An arginine projects from a helix of the target, offering both a positive charge and a long aliphatic stem, with a patch of leucine, valine and phenylalanine nearby. The target is an archaeal protein containing a ribosomal protein eL8/eL30/eS12/Gadd45 domain, and the binder is a nanobody. All structures and effects on binding described here come from computational prediction, not from experiment.

Target sequence: MAKKKDVGEELKVLRQKVQDGKAIVGKERVLKQLKSGTLSKVFLSSNCPEKVKEDIQYYAQLAKIPVIELEQNNVELGLFCKKNYFISVVGSIGE

Starting nanobody: QVQLQESGGGLVQAGGSLRLSCAVSGSISGSAIFDWYRQAPGKQRELVASLIFGSITDYADSVKGRFTITRDNAKNTVYLQMNSLKPEDTAVYYCHASYLTAGRRPQLLEYWGQGTQVTVSS

Predicted complex (target, then binder):
Amino acid sequence: MAKKKDVGEELKVLRQKVQDGKAIVGKERVLKQLKSGTLSKVFLSSNCPEKVKEDIQYYAQLAKIPVIELEQNNVELGLFCKKNYFISVVGSIGE
Amino acid sequence: QVQLQESGGGLVQAGGSLRLSCAVSGSISGSAIFDWYRQAPGKQRELVASLIFGSITDYADSVKGRFTITRDNAKNTVYLQMNSLKPEDTAVYYCHASYLTAGRRPQLLEYWGQGTQVTVSS
């Protein structure tokens, strides 16, 4: 049986996307892109507000986009995305 | 307020090993990302290894399997263990730290060390 994919490996993938300029930051931008179908993955901080998480999961399911719940909080995710603000939701653009 | 000081560089024969140290003076509140970069003469500085939030490691393809980044929290020091060194690894190696301050108006802070020379002879 295959084990669940390591969340650390998903974070490495996200880091590459940030470096490539292929990360979409913020709930509103990610929801817009889920509706347009341009995202490949969505990442949530560990302390993402429940209502935000529910909204993201709903549209991600409709778009068949995987949602990764990170162990990192919104401060760590903000740093990871090289922003001077806290981030609860990040989407990545795929090819 | 935060200062990074690299050490452990030097001259080594190809196939040899070195361990670089990055001593961190001062206090970093919260989670940080530590990186090692290197710069060879006439080339741009390149990312070599990262320690993300104390547990997640990532490496440039050119050093995977040969280099290992670690941290000793008690000594407030980040290490780069370099094995199976090649002449192509010759460069000045730089330690880099970044973190995001907590509070209502967070700031992204970044710090660089002065570098340590690594020279690998054939």
């Amino acid at each position: 049986m295959a084990k669940k994919k390591d969340v650390g490996e998903e974070l490495k993938v996200l880091r590459q996307k940030v470096q490539d300029g292929k990360a979409i930051v913020g709930k509103e931008r990610v929801l817009k892109q889920l509706k347009s179908g341009t995202l490949s993955k969505v990442f949530l901080s560990s302390n993402c507000p429940e209502k935000v998480k529910e909204d993201i999961q709903y549209y991600a399911q409709l778009a068949k986009i995987p949602v990764i719940e990170l162990e990192q909080n919104n401060v760590e995710l903000g740093l990871f995305c090289k922003k001077n603000y806290f981030i609860s939701v990040v989407g990545s653009i795929g090819e | 307020q935060v200062q990074l000081q690299e050490s452990g560089g030097g001259l080594v024969q190809a196939g040899g090993s070195l361990r670089l140290s990055c001593a961190v003076s001062g206090s970093i509140s919260g989670s940080a990302i530590f990186d090692w970069y290197r710069q060879a003469p006439g080339k741009q500085r390149e990312l070599v290894a990262s320690l993300i939030f104390g547990s997640i490691t990532d490496y440039a393809d050119s050093v995977k399997g040969r280099f290992t980044i670690t941290r000793d929290n008690a000594k407030n020091t980040v290490y780069l263990q370099m094995n199976s060194l090649k002449p192509e690894d010759t460069a000045v190696y730089y330690c880099h730290a970044s973190y995001l301050t907590a509070g209502r108006r967070p700031q992204l802070l970044e710090y660089w060390g002065q570098g340590t020379q690594v020279t690998v002879s054939s």

Numbering runs sequentially along each chain, with no antibody scheme. The arginine is the target's Arg15, and it forms a salt bridge with the binder's Asp35. Substitutions are always in the binder, and each mutant is built on and compared with the best design so far, the incumbent.

We begin with S31R and L100V. In CDR1, Ser31 hydrogen-bonds to the target's Glu76, while Leu100 in CDR3 nestles among the target's Val75, Gly78, Leu79, Asn84 and Phe86. The mutant scores far below the starting design. No reliable binding mode emerges. Valine may be too short for the pocket, or arginine too bulky for its place.

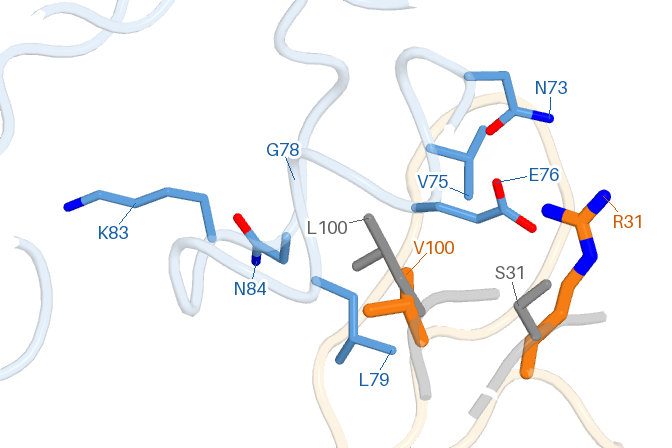
L100V and S31R near the target's Val75, Glu76 and Leu79, with old side chains in gray, new ones in orange and target residues in blue. Here and below, any dashes link polar atoms that lie close in one sampled model; the text follows the consensus of the predictions, so the two can differ.

Next come T57Q and A102V. Thr57 in CDR2 makes a backbone hydrogen bond with the target's Lys12, and Ala102 in CDR3 only grazes the target's Phe86. The predicted effect is positive, and this mutant becomes the incumbent. Gln57 keeps the bond and Val102 reaches the target's Val75, although the binder's Pro106 loses the target's Asn84. Added hydrophobic contact is a plausible cause, but either substitution could contribute.

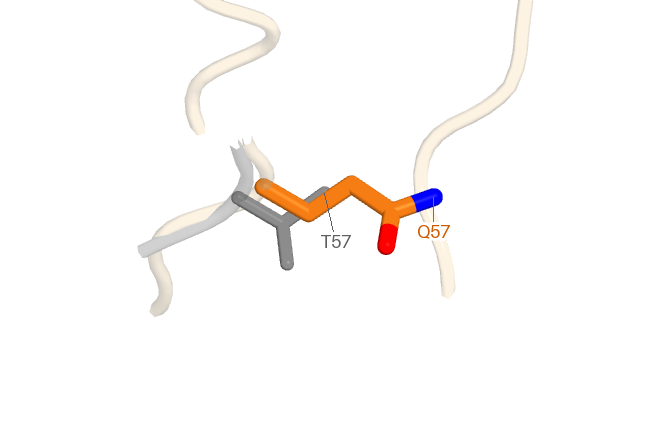
T57Q, with no target residue near enough to appear.

Q57E and L100R put charges on the residue bonded to the target's Lys12 and on the leucine in the Val75–Leu79 pocket. This pair underperforms badly in silico. The complex cannot be modelled reliably. Burying arginine among nonpolar groups is probably costly, though the glutamate may share the blame.

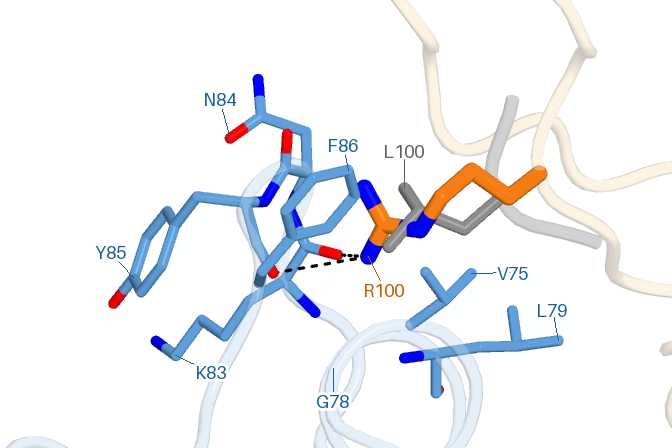
L100R amid the target's Val75, Gly78, Leu79 and Phe86.

L100P and V102H replace that same leucine and the valine resting on the target's Val75. By the score, the mutant is far inferior. Its placement is again uncertain. Proline restricts the backbone and histidine adds polarity, and either could disturb this nonpolar stretch of CDR3.

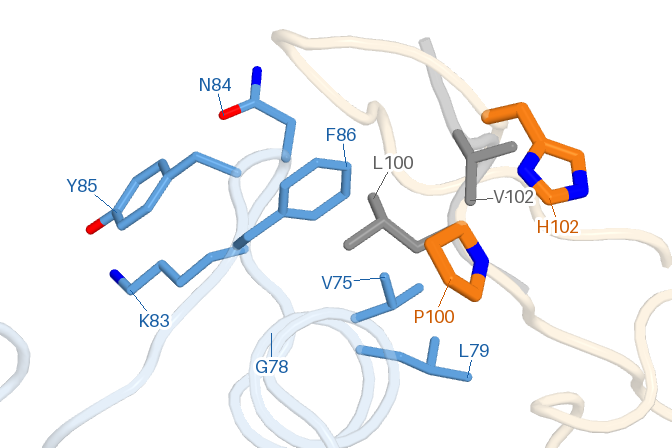
L100P and V102H, overlaid on the earlier design's pose, beside the target's Val75, Leu79 and Phe86.

Y99Q changes a CDR3 tyrosine that merely brushes the target's Leu79. The substitution is predicted to be helpful and joins the incumbent. Gln99 is just as peripheral, while the binder's Ile33 loses the target's Phe80 and the binder's Phe53 loses Leu79. The contacts do not explain the gain.

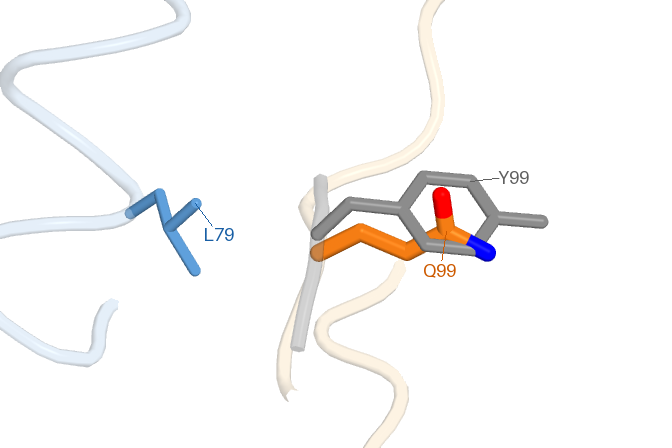
Y99Q near the target's Leu79.

Consider I33T with F53Y. Ile33 in CDR1 leans on the target's Leu79, and Phe53 in CDR2 lies against the target's Gln72, Glu76 and Phe80. The predicted effect is strongly negative. No dependable arrangement is found. Both substitutions bring a hydroxyl to a hydrophobic contact, where shedding water may be expensive.

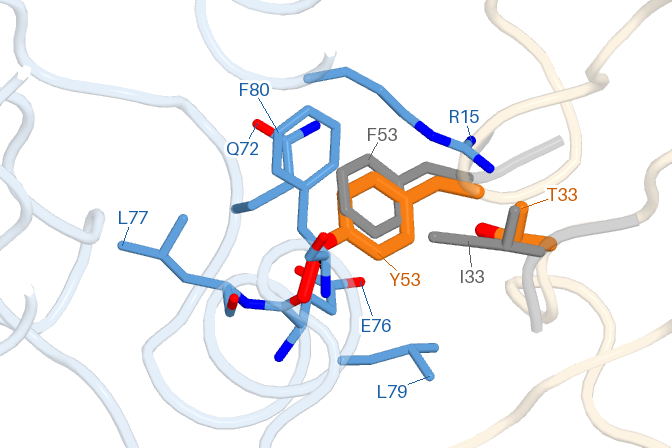
F53Y and I33T with the target's Arg15, Glu76, Leu79 and Phe80.

D58E lengthens a CDR2 aspartate lying against the target's Lys12, and L100F puts a ring into the pocket at the target's Leu79. The mutant scores far below the incumbent. With no trustworthy model of the complex, the cause stays open between the longer acid and the rigid ring.

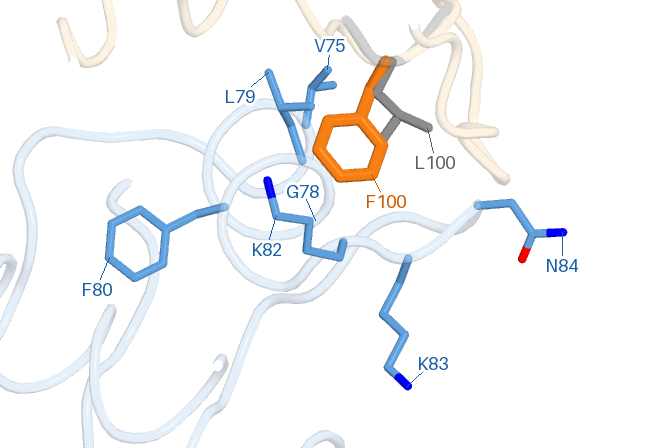
L100F, overlaid on the earlier design's pose, near the target's Val75, Gly78 and Leu79.

F53I and V102H alter the ring touching the target's Gln72, Glu76 and Phe80 and the valine touching the target's Val75. Together they are predicted to be very harmful. His102 still meets Val75, but Ile53 no longer reaches Phe80. The lost aromatic pairing may matter, as may the larger side chain at 102.

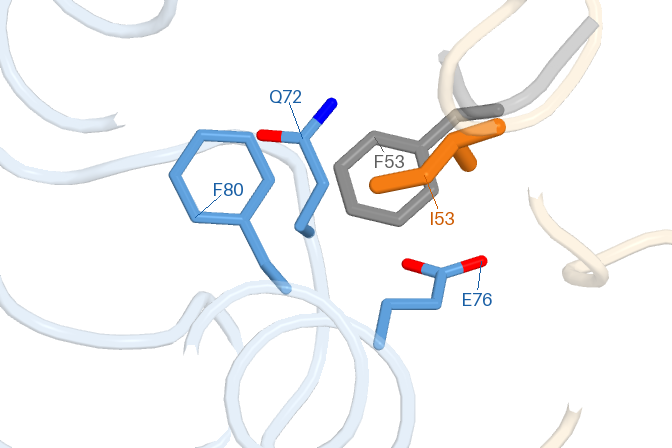
F53I beside the target's Gln72, Glu76 and Phe80.

Q99T and L100M change neighbours, one at the fringe of the target's Leu79 and the other in the pocket beside it. This mutant underperforms the incumbent in silico. Thr99 stays marginal, and Met100 keeps leucine's partners while adding the target's Tyr85. The binder's Phe53 regains Leu79, and its Leu108 gains a backbone hydrogen bond with the target's Asn84. These gains leave the decline unexplained, though methionine's flexibility might carry a cost.

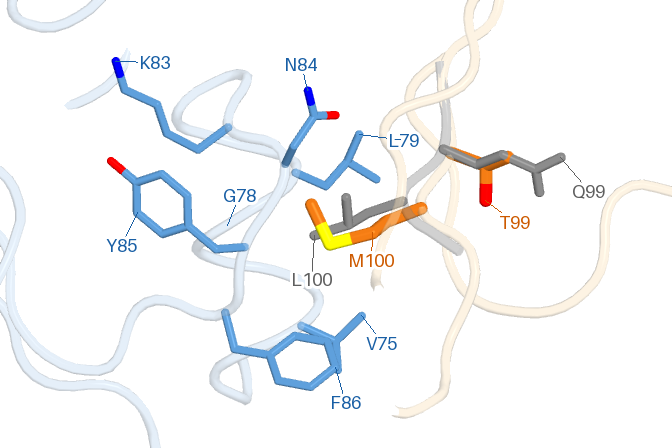
L100M and Q99T near the target's Leu79, Tyr85 and Phe86.

Now take I52L and L100Y. Ile52 in CDR2 rests on the target's Arg15 and Phe80, and Leu100 fills its usual pocket. The result is inferior by the score. Leu52 keeps both partners, and Tyr100 hydrogen-bonds to the target backbone at Gly78, Leu79, Lys83 and Tyr85. Contacts shift elsewhere too, with some gained but with the binder's Ser31, Ile56 and Val102 losing their packing. A large ring can evidently be modelled here, perhaps at the expense of the surrounding fit.

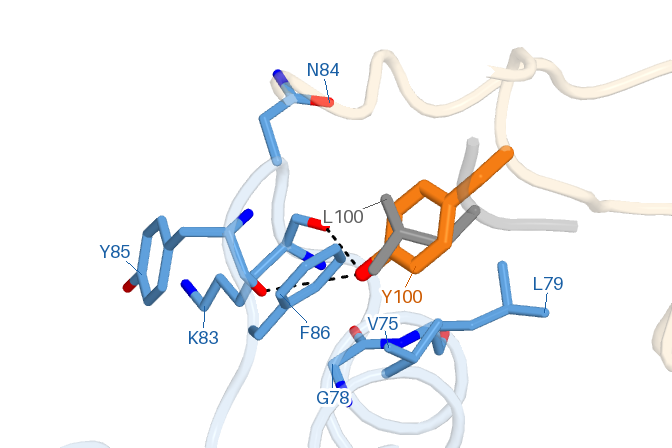
L100Y among the target's Gly78, Leu79, Lys83 and Tyr85.

S50D and I52T both sit in CDR2 by the target's Arg15, which Ser50 now hardly reaches and Ile52 contacts along with Phe80. The mutant scores well below the incumbent. Asp50 does form a salt bridge with Arg15, and Thr52 retains both partners. Since the binder's Asp35 already pairs with this arginine, another acid may add little, while threonine offers less nonpolar surface.

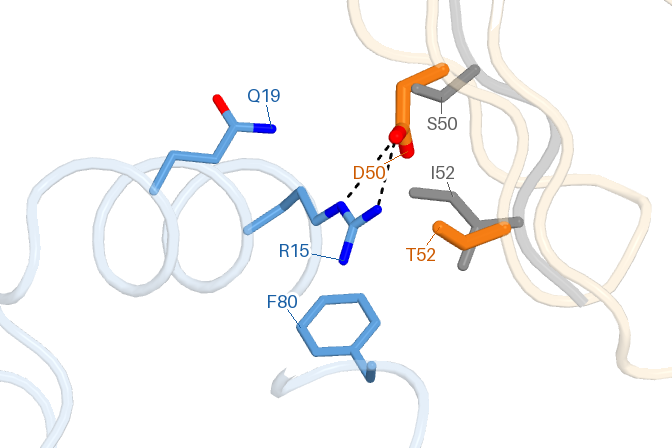
I52T and S50D with the target's Arg15, Gln19 and Phe80.

V102W enlarges the side chain on the target's Val75. Its predicted effect is large and negative. Trp102 gains no further partner, though the binder's Pro106 recovers the target's Asn84. Taken with the histidine mutants, this suggests that the position suits a compact nonpolar residue.

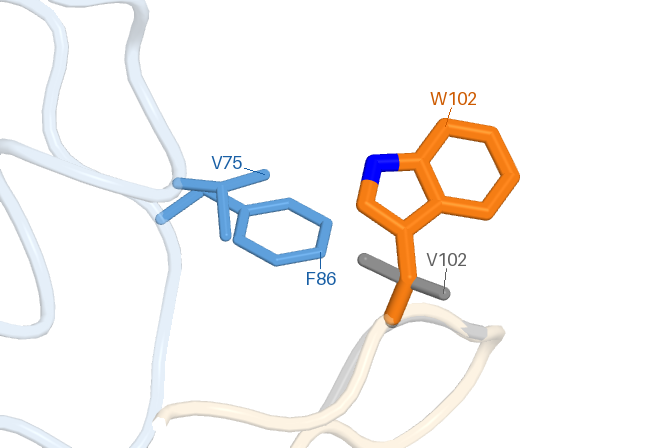
V102W beside the target's Val75 and Phe86.

S31F replaces the serine bonded to the target's Glu76, and S98T adds a methyl to a CDR3 serine just short of the target's Leu79. The pair is predicted to be severely harmful. Thr98 now presses on Leu79, while Phe31 touches Glu76 without a hydrogen bond. A ring is probably a poor neighbour for that carboxylate, although crowding at 98 is also possible.

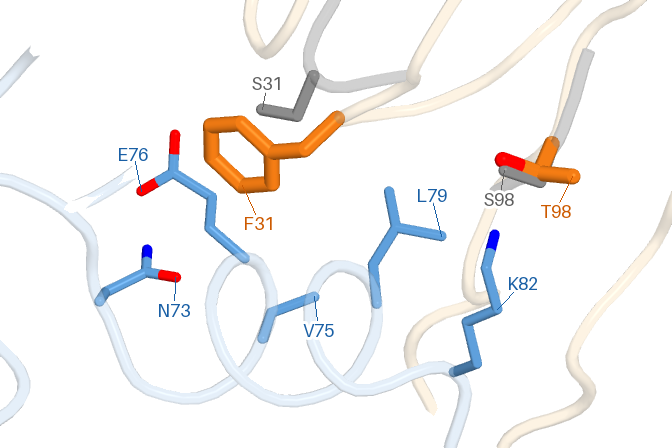
S31F and S98T near the target's Glu76 and Leu79.

I52F and Q99E change the isoleucine on the target's Arg15 and Phe80 and the glutamine skirting the target's Leu79. This mutant outperforms the incumbent in silico and replaces it. Phe52 keeps the old partners and extends to the target's Leu11 and Lys12, and the binder's Phe53 also reaches Leu11. Glu99 remains peripheral. Broader packing by the ring is the likelier cause, but the new charge could also help against this lysine-rich target.

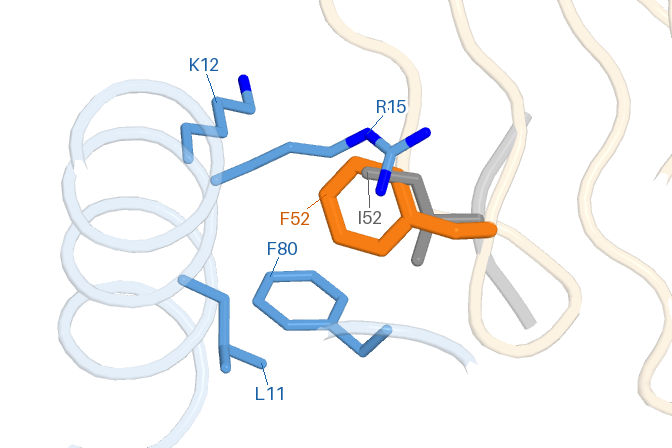
I52F among the target's Leu11, Lys12, Arg15 and Phe80.

F53Y returns, now with L108M. Phe53 contacts the target's Leu11, Gln72, Glu76 and Phe80, and Leu108 in CDR3 lies on the target's Lys82 and Asn84. The score marks the mutant as greatly inferior. Yet Tyr53 keeps its partners and hydrogen-bonds to the backbone of Glu76, while Met108 touches Leu79 and Lys82 and makes a backbone hydrogen bond with Asn84. Nothing in these contacts accounts for the drop.

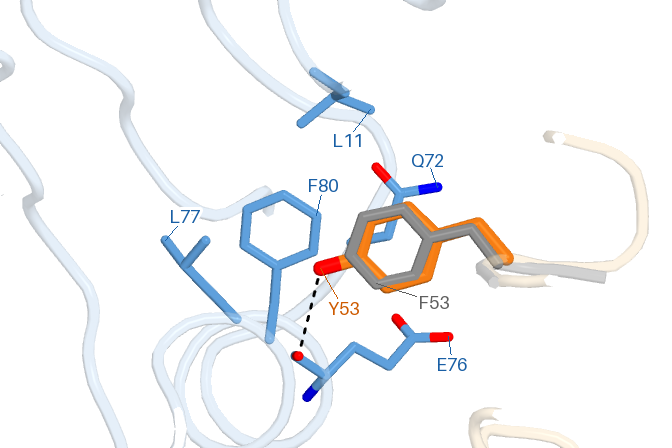
F53Y with the target's Leu11, Gln72, Glu76 and Phe80.

I33V trims a side chain that now touches the target's Arg15 as well as Leu79. The mutant scores below the incumbent. Val33 keeps only Leu79, suggesting that isoleucine's extra carbon helps span the gap between these target helices.

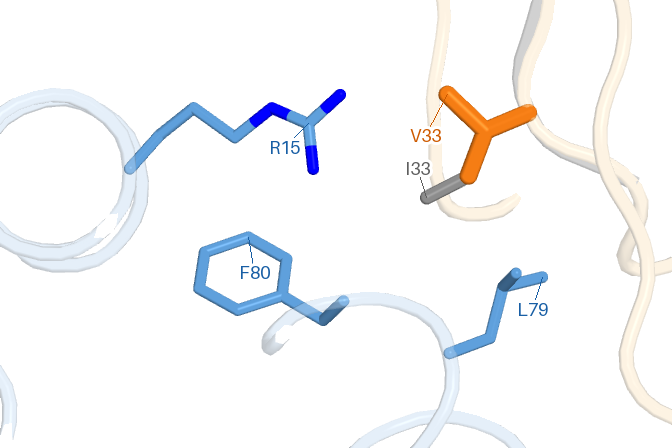
I33V near the target's Arg15, Leu79 and Phe80.

F52H exchanges the ring lying across the target's Leu11, Lys12, Arg15 and Phe80 for a smaller, polar one. It underperforms by a wide margin in silico. His52 hydrogen-bonds to Arg15 and still meets Phe80, but gives up Leu11 and Lys12. The binder's Phe53 also loses Leu11, and its Ile56 and Gln57 lose Lys12. Phenylalanine therefore appears to hold much of CDR2 against this helix.

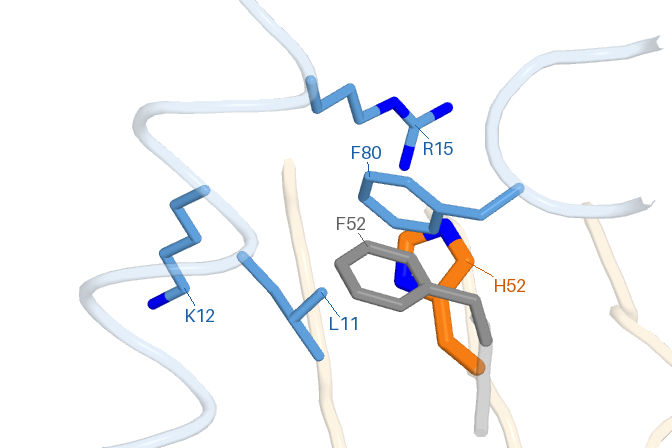
F52H with the target's Leu11, Lys12, Arg15 and Phe80.

S31F and F52H combine that exchange with a change to Ser31, by now only lightly touching the target's Glu76 and Leu79. The predicted effect is sharply negative. Phe31 settles against Glu76, and His52 contacts Arg15 and Phe80, but CDR2 again loses contacts with Lys12. Because F52H alone causes a large drop, Phe31 need not be responsible.

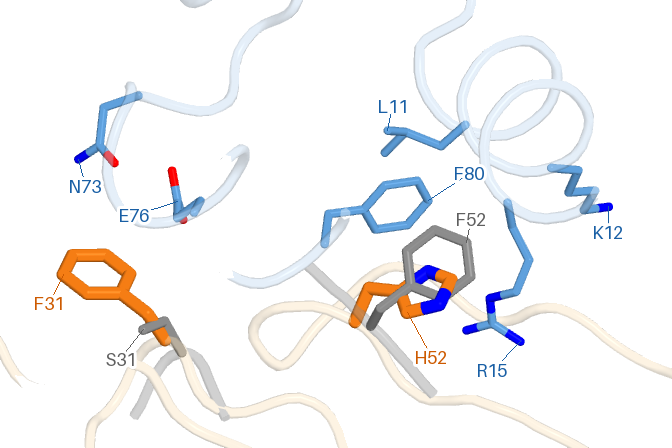
F52H and S31F near the target's Lys12, Arg15, Glu76 and Phe80.

The best design overall carries I52F, T57Q, Y99E and A102V. It scores far above the starting nanobody, and its interface is predicted with confidence.

Final nanobody: QVQLQESGGGLVQAGGSLRLSCAVSGSISGSAIFDWYRQAPGKQRELVASLFFGSIQDYADSVKGRFTITRDNAKNTVYLQMNSLKPEDTAVYYCHASELTVGRRPQLLEYWGQGTQVTVSS

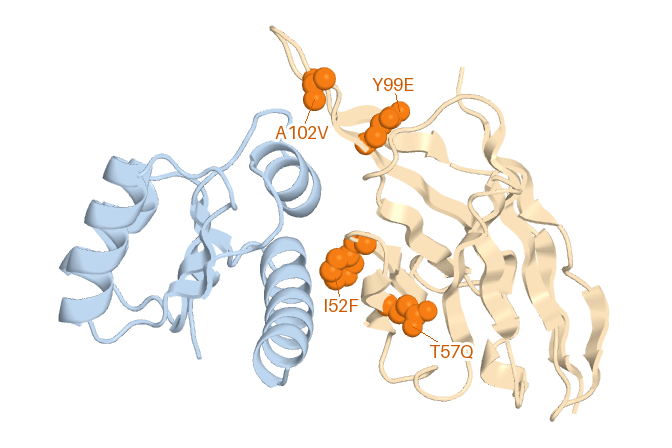
The whole final complex, with the target in pale blue, the binder in pale orange and side chains that differ from the start as orange spheres.

For this target, the predictions favor closely fitted hydrophobic side chains around one salt bridge, from the binder's Asp35 to the target's Arg15. Phenylalanines at binder positions 52 and 53 cover the target's Leu11 and Phe80, and isoleucine at 33 spans Arg15 and Leu79. Binder residues 56 to 58 hold the target's Lys12.

In CDR3, the predictions favor leucine at 100 for the pocket between the target's Val75, Leu79 and Phe86, although every alternative was tested alongside another substitution. They also favor a compact valine at 102 and glutamine or glutamate at the peripheral position 99, with Pro106 and Leu108 covering the target's loop from Lys82 to Phe86.

The clearest things to avoid are a polar ring at 52, bulk at 102 and a shorter side chain at 33. Evidence from paired substitutions also argues against replacing Phe53 or enlarging Ser31. In these models, extra hydrogen bonds or another salt bridge do not make up for lost nonpolar packing.